# Substitutions in a minibinder against ribosomal protein uS11

The target was small ribosomal subunit protein uS11 from Mycoplasma capricolum subsp. capricolum.

Target sequence: MANPKPQAKKKIKKNIPKGIAHIHSTFNNTIVTVSDEKGNVLSWSSAGAIGFKGSKKSTPYAAQLISEAAAKGAMDNGVKTVSVEVKGPGPGRDAAIRALQMAGLEITSIKDTTPIPHNGVRPRKRPRG

Starting minibinder sequence: PPPAYYSGVMSVSTMRREFRAQSRALLAAAIAAGDEEEVRHVRDMMADGEEFIDDLKRRYPNQ

The predicted pose of the binder on its target:
């Protein structure tokens, strides 16, 4: 079936100073992806890539290591600053954001893109006094 | 063992292929070890990853 292959990608050193860090944190996993503004993925990592097993995949410590690894790959491509888009309620989301800064990336903005239901459906008809 | 991160310019479609390859390798190793708890966690991880990558494809449909 599928053979294990080196995960090394061709090393294309780009000078892409601005990126977008996409953090997806769930109760099962954290995935961090850094892309350019056109959606080209520059680096990504996840709990599986770090080698954690079981429930350890979803811890803040795993999220820290995952985010640090993705940040390192992005900086290999010249990334200096990122805007952060975070999705999901997982326990690692804040740790992942902090780890980007600690790895050396400057965060220019943070946007929470979690699809959150508001307090019920807003009625279309206006109430009348 | 898979690398700690993946680096280099790639499309979202290429990222999905690499994520699936990593996940299938982890799943196969868990099955071979008889580690049913890890099999469950890897399958959950795969499902979450597919949803994340679907969101990226929606945002960057030509990638």

Every structure here was predicted, and every outcome was computed from those modelled interfaces rather than measured.

## 1. Q22->M and Y60->W

Binder Q22, in the first helix, hydrogen-bonded to target S46 and touched A49. Binder Y60, in the C-terminal loop, lay against target K38 and G39. Together, Q22->M and Y60->W gave a predicted gain, and the pair became part of the baseline.

M22 gave up the hydrogen bond but contacted target W44, G48 and A49. W60 kept the tyrosine's partners, reached target I20, H22 and E37, and hydrogen-bonded to the E37 backbone. Broader nonpolar contact probably helped, although this step could not separate the two substitutions.

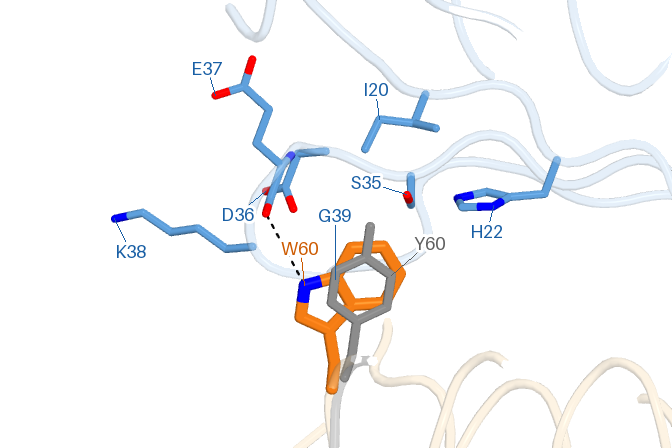
Y60->W near target I20, H22 and E37 to G39, with the old side chain gray, the new one orange and target residues blue. Throughout, dashed lines are the polar contacts of just the one model drawn; the text counts only contacts that most of the models share.

## 2. M45->V

In the binder's second helix, M45 rested against target N29 and K57. M45->V ranked about level with the baseline and was not kept. The shorter, branched valine held on to N29 and traded K57 for target N28, which suggested that methionine's reach was not essential.

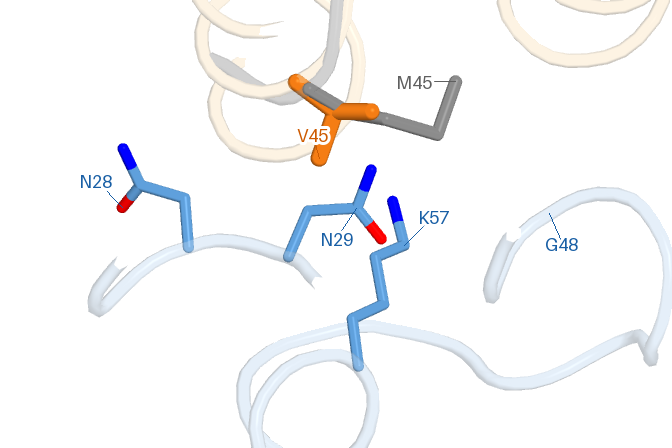
M45->V with target N28, N29 and K57.

## 3. E18->Q

E18, in the binder's first helix, only grazed target W44. With E18->Q, the design came out ahead in the prediction and became the baseline.

Q18 lay against W44 and hydrogen-bonded to it, while binder M10 lost its own contact with that tryptophan. A neutral amide is generally cheaper to shield from water than a carboxylate, which may explain why glutamine suited a position beside an aromatic ring.

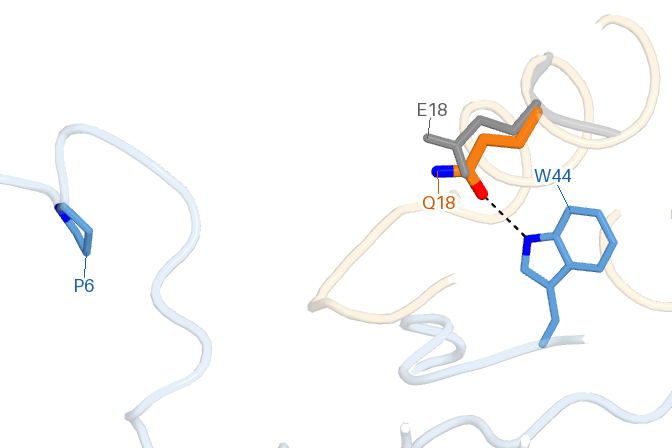
E18->Q with target W44 and P6.

## 4. V12->L

Binder V12, in the first helix, made only glancing contact with target G39 and V41. The calculation showed no clear preference for V12->L, so valine stayed. Leucine did settle against V41, but this extra contact at the edge of the interface apparently counted for little.

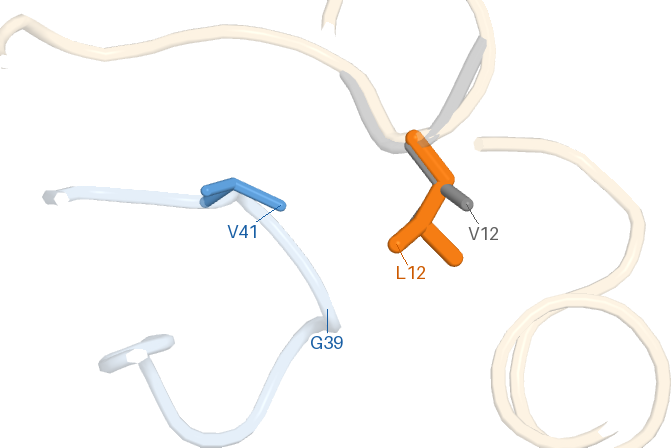
V12->L beside target G39 and V41.

## 5. G8->V and H41->S

G8, in the binder's N-terminal loop, formed a backbone-to-backbone hydrogen bond with target L42. Binder H41, in the second helix, touched target G54 and S55. Combining G8->V with H41->S left the ranking essentially unchanged, and neither was carried forward.

V8 lost the backbone bond and only skimmed target V41 and L42. S41 stayed against G54 and hydrogen-bonded to its backbone and to target K57. Binder S7 also rearranged its hydrogen bonds, and M10 regained target W44. Gains and losses may have cancelled.

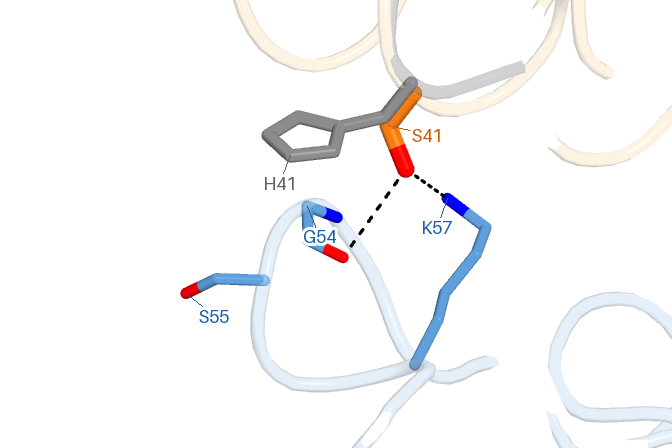
H41->S with target G54, S55 and K57.

## 6. A4->S

Binder A4, in the N-terminal loop, used its backbone to hydrogen-bond to target S45. A4->S scored on a par with the baseline and was dropped. Serine made the same bond and added nothing, as might be expected when the interaction belongs to the main chain.

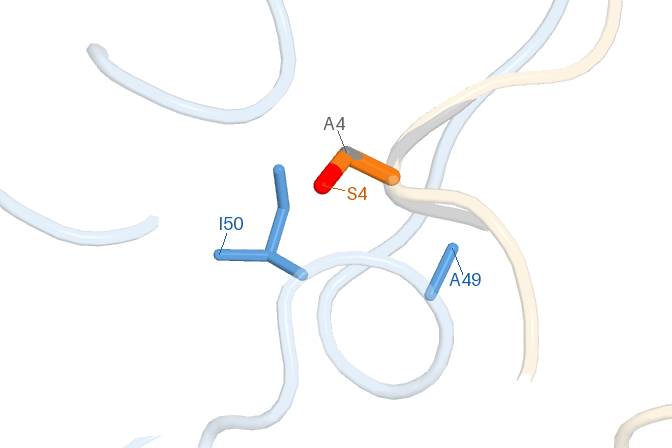
A4->S near target A49 and I50.

## 7. A4->L and D44->L

This step paired A4->L, at the position bonded to target S45, with D44->L in the binder's second helix, where aspartate touched target N28. There was no appreciable predicted gain or loss, and the baseline stood.

L4 kept the backbone bond and reached target I50, while L44 still met N28. Extra hydrophobic surface at these positions seemed to offer no net benefit.

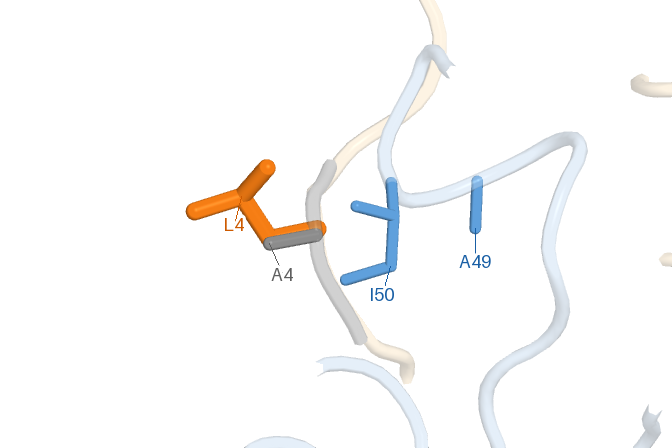
A4->L near target A49 and I50.

## 8. V9->I

In the baseline, binder loop residue V9 sat against target N40 and L42. V9->I ranked about the same and was not adopted. Isoleucine retained N40 but touched target K13 in place of L42, plausibly an even exchange between similar branched side chains.

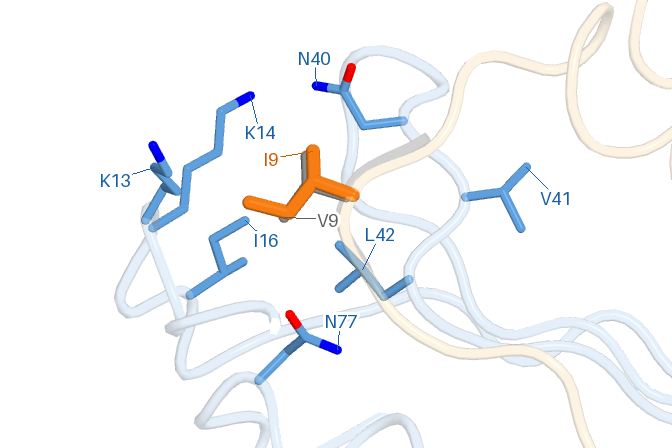
V9->I among target K13, N40, V41 and L42.

## 9. D44->N

D44->N removed the charge from the binder helix residue that leaned on target N28. The prediction hardly moved, so aspartate remained. Asparagine touched N28 just as aspartate and leucine had, suggesting that this contact did not depend on a negative charge.

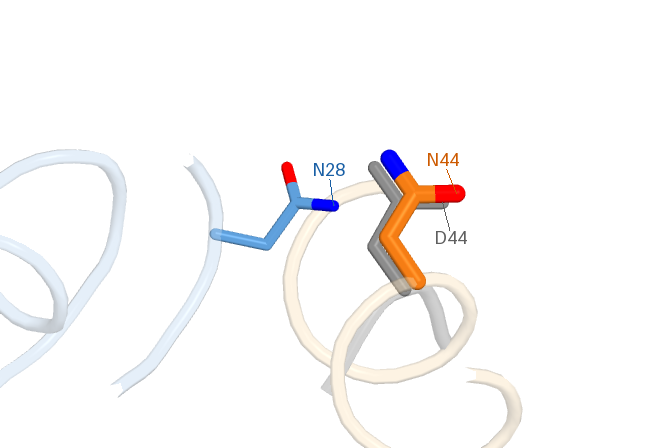
D44->N beside target N28.

## 10. D48->F

Binder D48, in the second helix, contacted target T26 and hydrogen-bonded to both T26 and N28. D48->F was neither favored nor disfavored by the calculation and was set aside.

The ring lost those hydrogen bonds but spread across target H24, T26, N29 and I31. Along the same helix, binder H41, D44 and M45 lost contact with target S55, N28 and K57, respectively. The new packing may have just repaid what was given up.

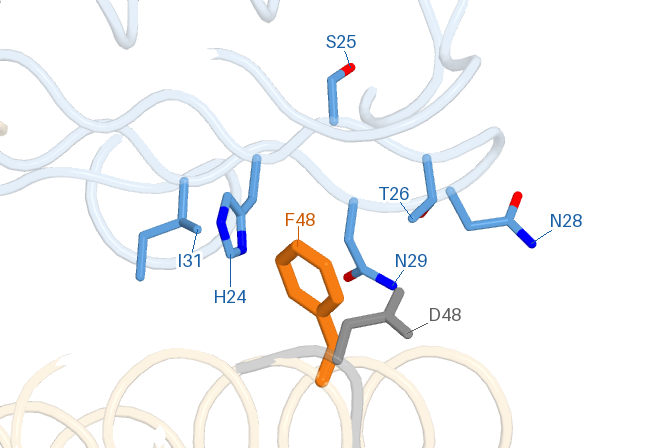
D48->F with target H24, T26, N28, N29 and I31.

## 11. Q63->T

Q63, the binder's C-terminal residue, lay along target G39 and N40. Q63->T scored below the baseline, so glutamine was retained. Threonine touched only G39, and its shorter, branched side chain probably lacked the reach for N40.

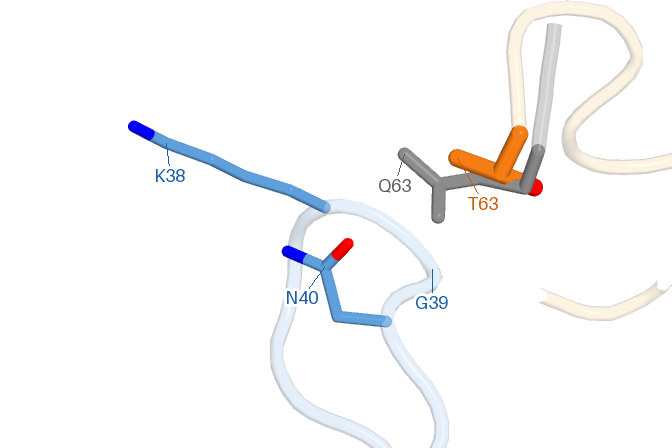
Q63->T near target K38, G39 and N40.

## 12. M45->K

M45->K placed a positive charge where the binder's methionine met target N29 and K57. It came out roughly even with the baseline and was not kept.

Lysine preserved both contacts and hydrogen-bonded to the backbone of target N28. However, binder D44 lost N28, and D48 lost its packing against target T26 and its bond to N28. The new bond may simply have displaced neighboring interactions.

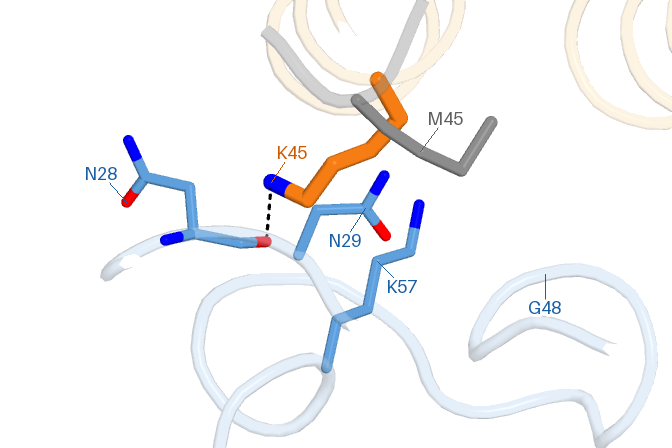
M45->K with target N28, N29 and K57.

## 13. Q63->V

Q63->V put a nonpolar side chain at the binder's C-terminus, where glutamine contacted target G39 and N40. The result was a predicted loss, and the baseline was unchanged. Valine merely brushed target K38 and G39. Since threonine had also fallen behind, short length or branching seemed a likelier cause than polarity alone.

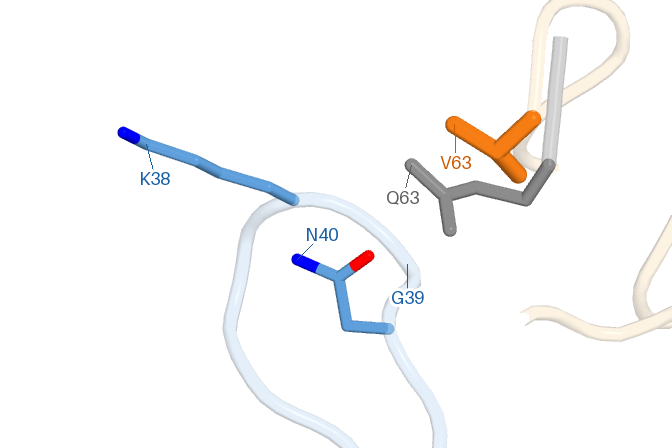
Q63->V near target K38, G39 and N40.

## 14. H41->Y and W60->S

Binder H41 touched target G54 and S55, while W60 covered target I20, H22 and E37 to G39 and bonded to the E37 backbone. The design carrying H41->Y and W60->S ranked worse and was discarded.

Y41 kept the histidine's partners, but S60 made only faint contact with K38 and G39. Binder N62 picked up target K38, while binder S7 and D48 lost hydrogen bonds. Removal of the indole ring was the likeliest cause, though the paired substitution left that unproven.

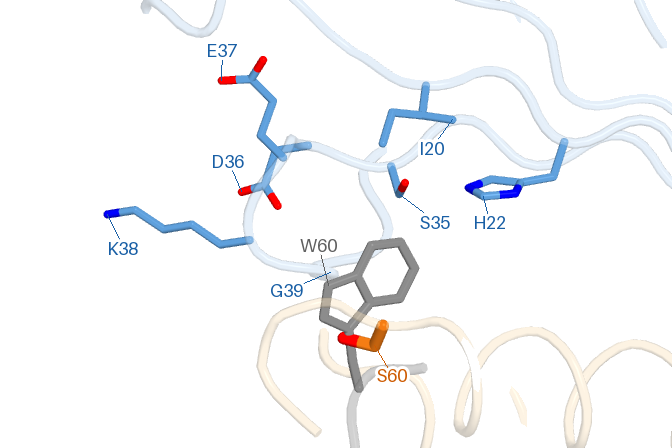
W60->S with target I20, H22 and E37 to G39.

## 15. F52->H

From the binder's second helix, F52 faced target strand residues H22, H24, I31 and T33. The calculation favored F52->H, which joined the baseline.

Histidine stayed against H22, H24 and I31 and formed a hydrogen bond to T33. Nearby, binder D48 gained packing and a hydrogen bond with target N29, and binder E51 came against H24. This partly polar surface probably suited a ring that could both pack and hydrogen-bond.

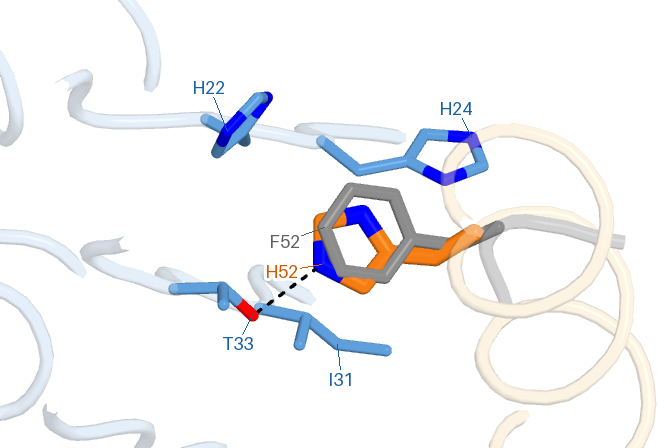
F52->H facing target H22, H24, I31 and T33.

## 16. Y5->M and M45->S

Y5, in the binder's N-terminal loop, rested on target helix residues A69 and G73 and hydrogen-bonded to D76. Binder M45 still met target N29 and K57. Y5->M with M45->S scored close to the baseline, and neither was taken forward.

M5 retained A69 and G73 without the D76 bond, and S45 exchanged methionine's contacts for a hydrogen bond to target N28. Elsewhere, binder S7 gained target S43, while binder G8, M22 and H41 shed interactions. The contacts did not readily explain why these losses cost so little.

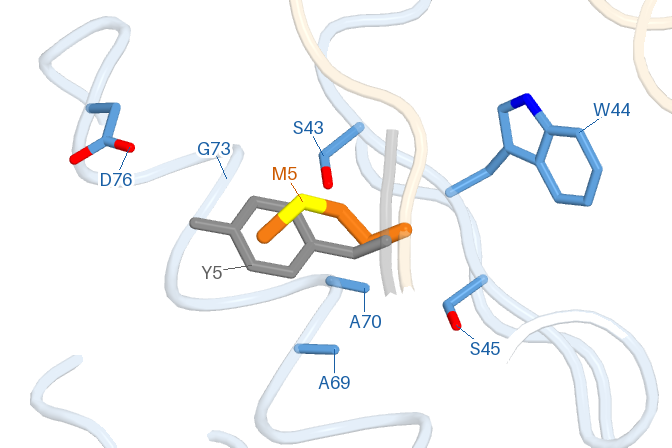
Y5->M with target A69, G73 and D76.

## 17. E51->D

Binder E51, in the second helix, touched target H24 and formed a salt bridge with K87. Shortening it through E51->D made little difference to the ranking, so glutamate stayed. Aspartate kept both interactions, although the distant binder Y5 lost its bond to target D76. Either acid appeared able to reach the lysine.

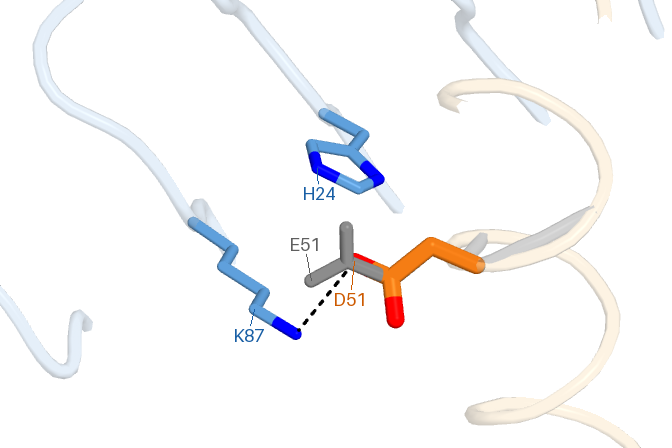
E51->D beside target H24 and K87.

## 18. H41->D

H41->D introduced an acid where the binder's histidine lay against target G54 and S55. The variant finished about level in the prediction and was not retained. Aspartate touched only G54, suggesting that neither the ring nor the S55 contact contributed much.

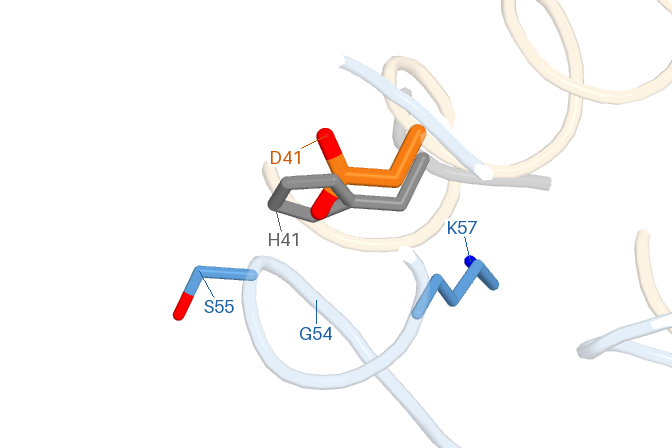
H41->D with target G54, S55 and K57.

## 19. W60->Q

In this baseline, binder W60 still spanned target I20, H22, E37, K38 and G39, though without its earlier hydrogen bond. W60->Q produced a large predicted loss, and tryptophan was kept.

Glutamine touched G39 and bonded to its backbone but abandoned the rest of the patch. Binder R59 gained target H22, whereas binder G8, D48 and Q63 lost interactions. In line with the serine variant, a smaller polar side chain apparently could not replace the broad indole surface.

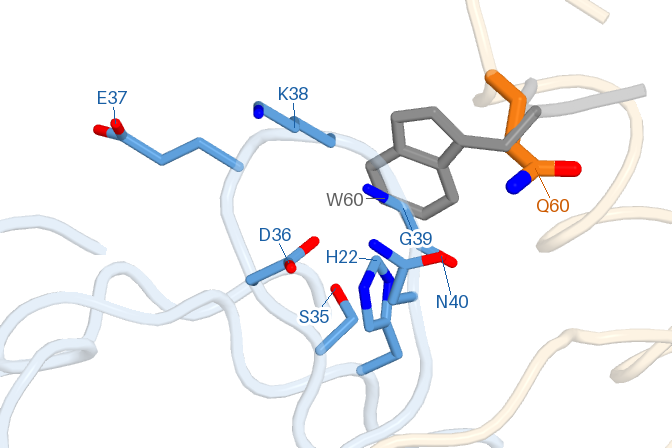
W60->Q with target H22, E37, K38 and G39.

## The best design and what the predictions favor

The best design was the baseline established in step 15, carrying E18->Q, Q22->M, F52->H and Y60->W. It ranked far better than the start, and its interface was predicted with confidence.

Final sequence: PPPAYYSGVMSVSTMRRQFRAMSRALLAAAIAAGDEEEVRHVRDMMADGEEHIDDLKRRWPNQ

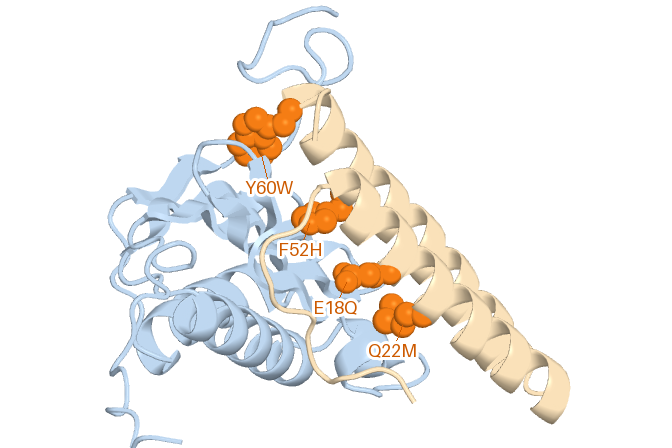
The whole final complex, with the target pale blue, the binder pale orange and side chains that differ from the start as orange spheres.

The predictions favor a large aromatic side chain at binder position 60, covering target I20, H22 and the E37 to G39 loop. At position 52 they favor a ring that can hydrogen-bond to target T33, and at position 18 a neutral amide against target W44. Binder M15, F19 and M22 surrounded that same tryptophan with nonpolar surface, although the contribution of M22 was never isolated. At position 63, glutamine's reach to target N40 appears preferable.

The modelled interface also included backbone hydrogen bonds from binder A4, Y6, G8 and M10 to the target's V41 to S45 strand. Salt bridges joined binder E38 to target K57, binder E51 and D55 to target K87, and binder R59 to target E85. These are reasonable features to preserve, though most were not tested directly. Binder positions 4, 9, 12, 41, 44, 45, 48 and 51 each accepted a single substitution with little predicted change, so added contact was no guarantee of a better rank.

What the predictions disfavor is trimming the binder's C-terminal contacts: avoid smaller polar side chains at position 60 and short, branched ones at position 63.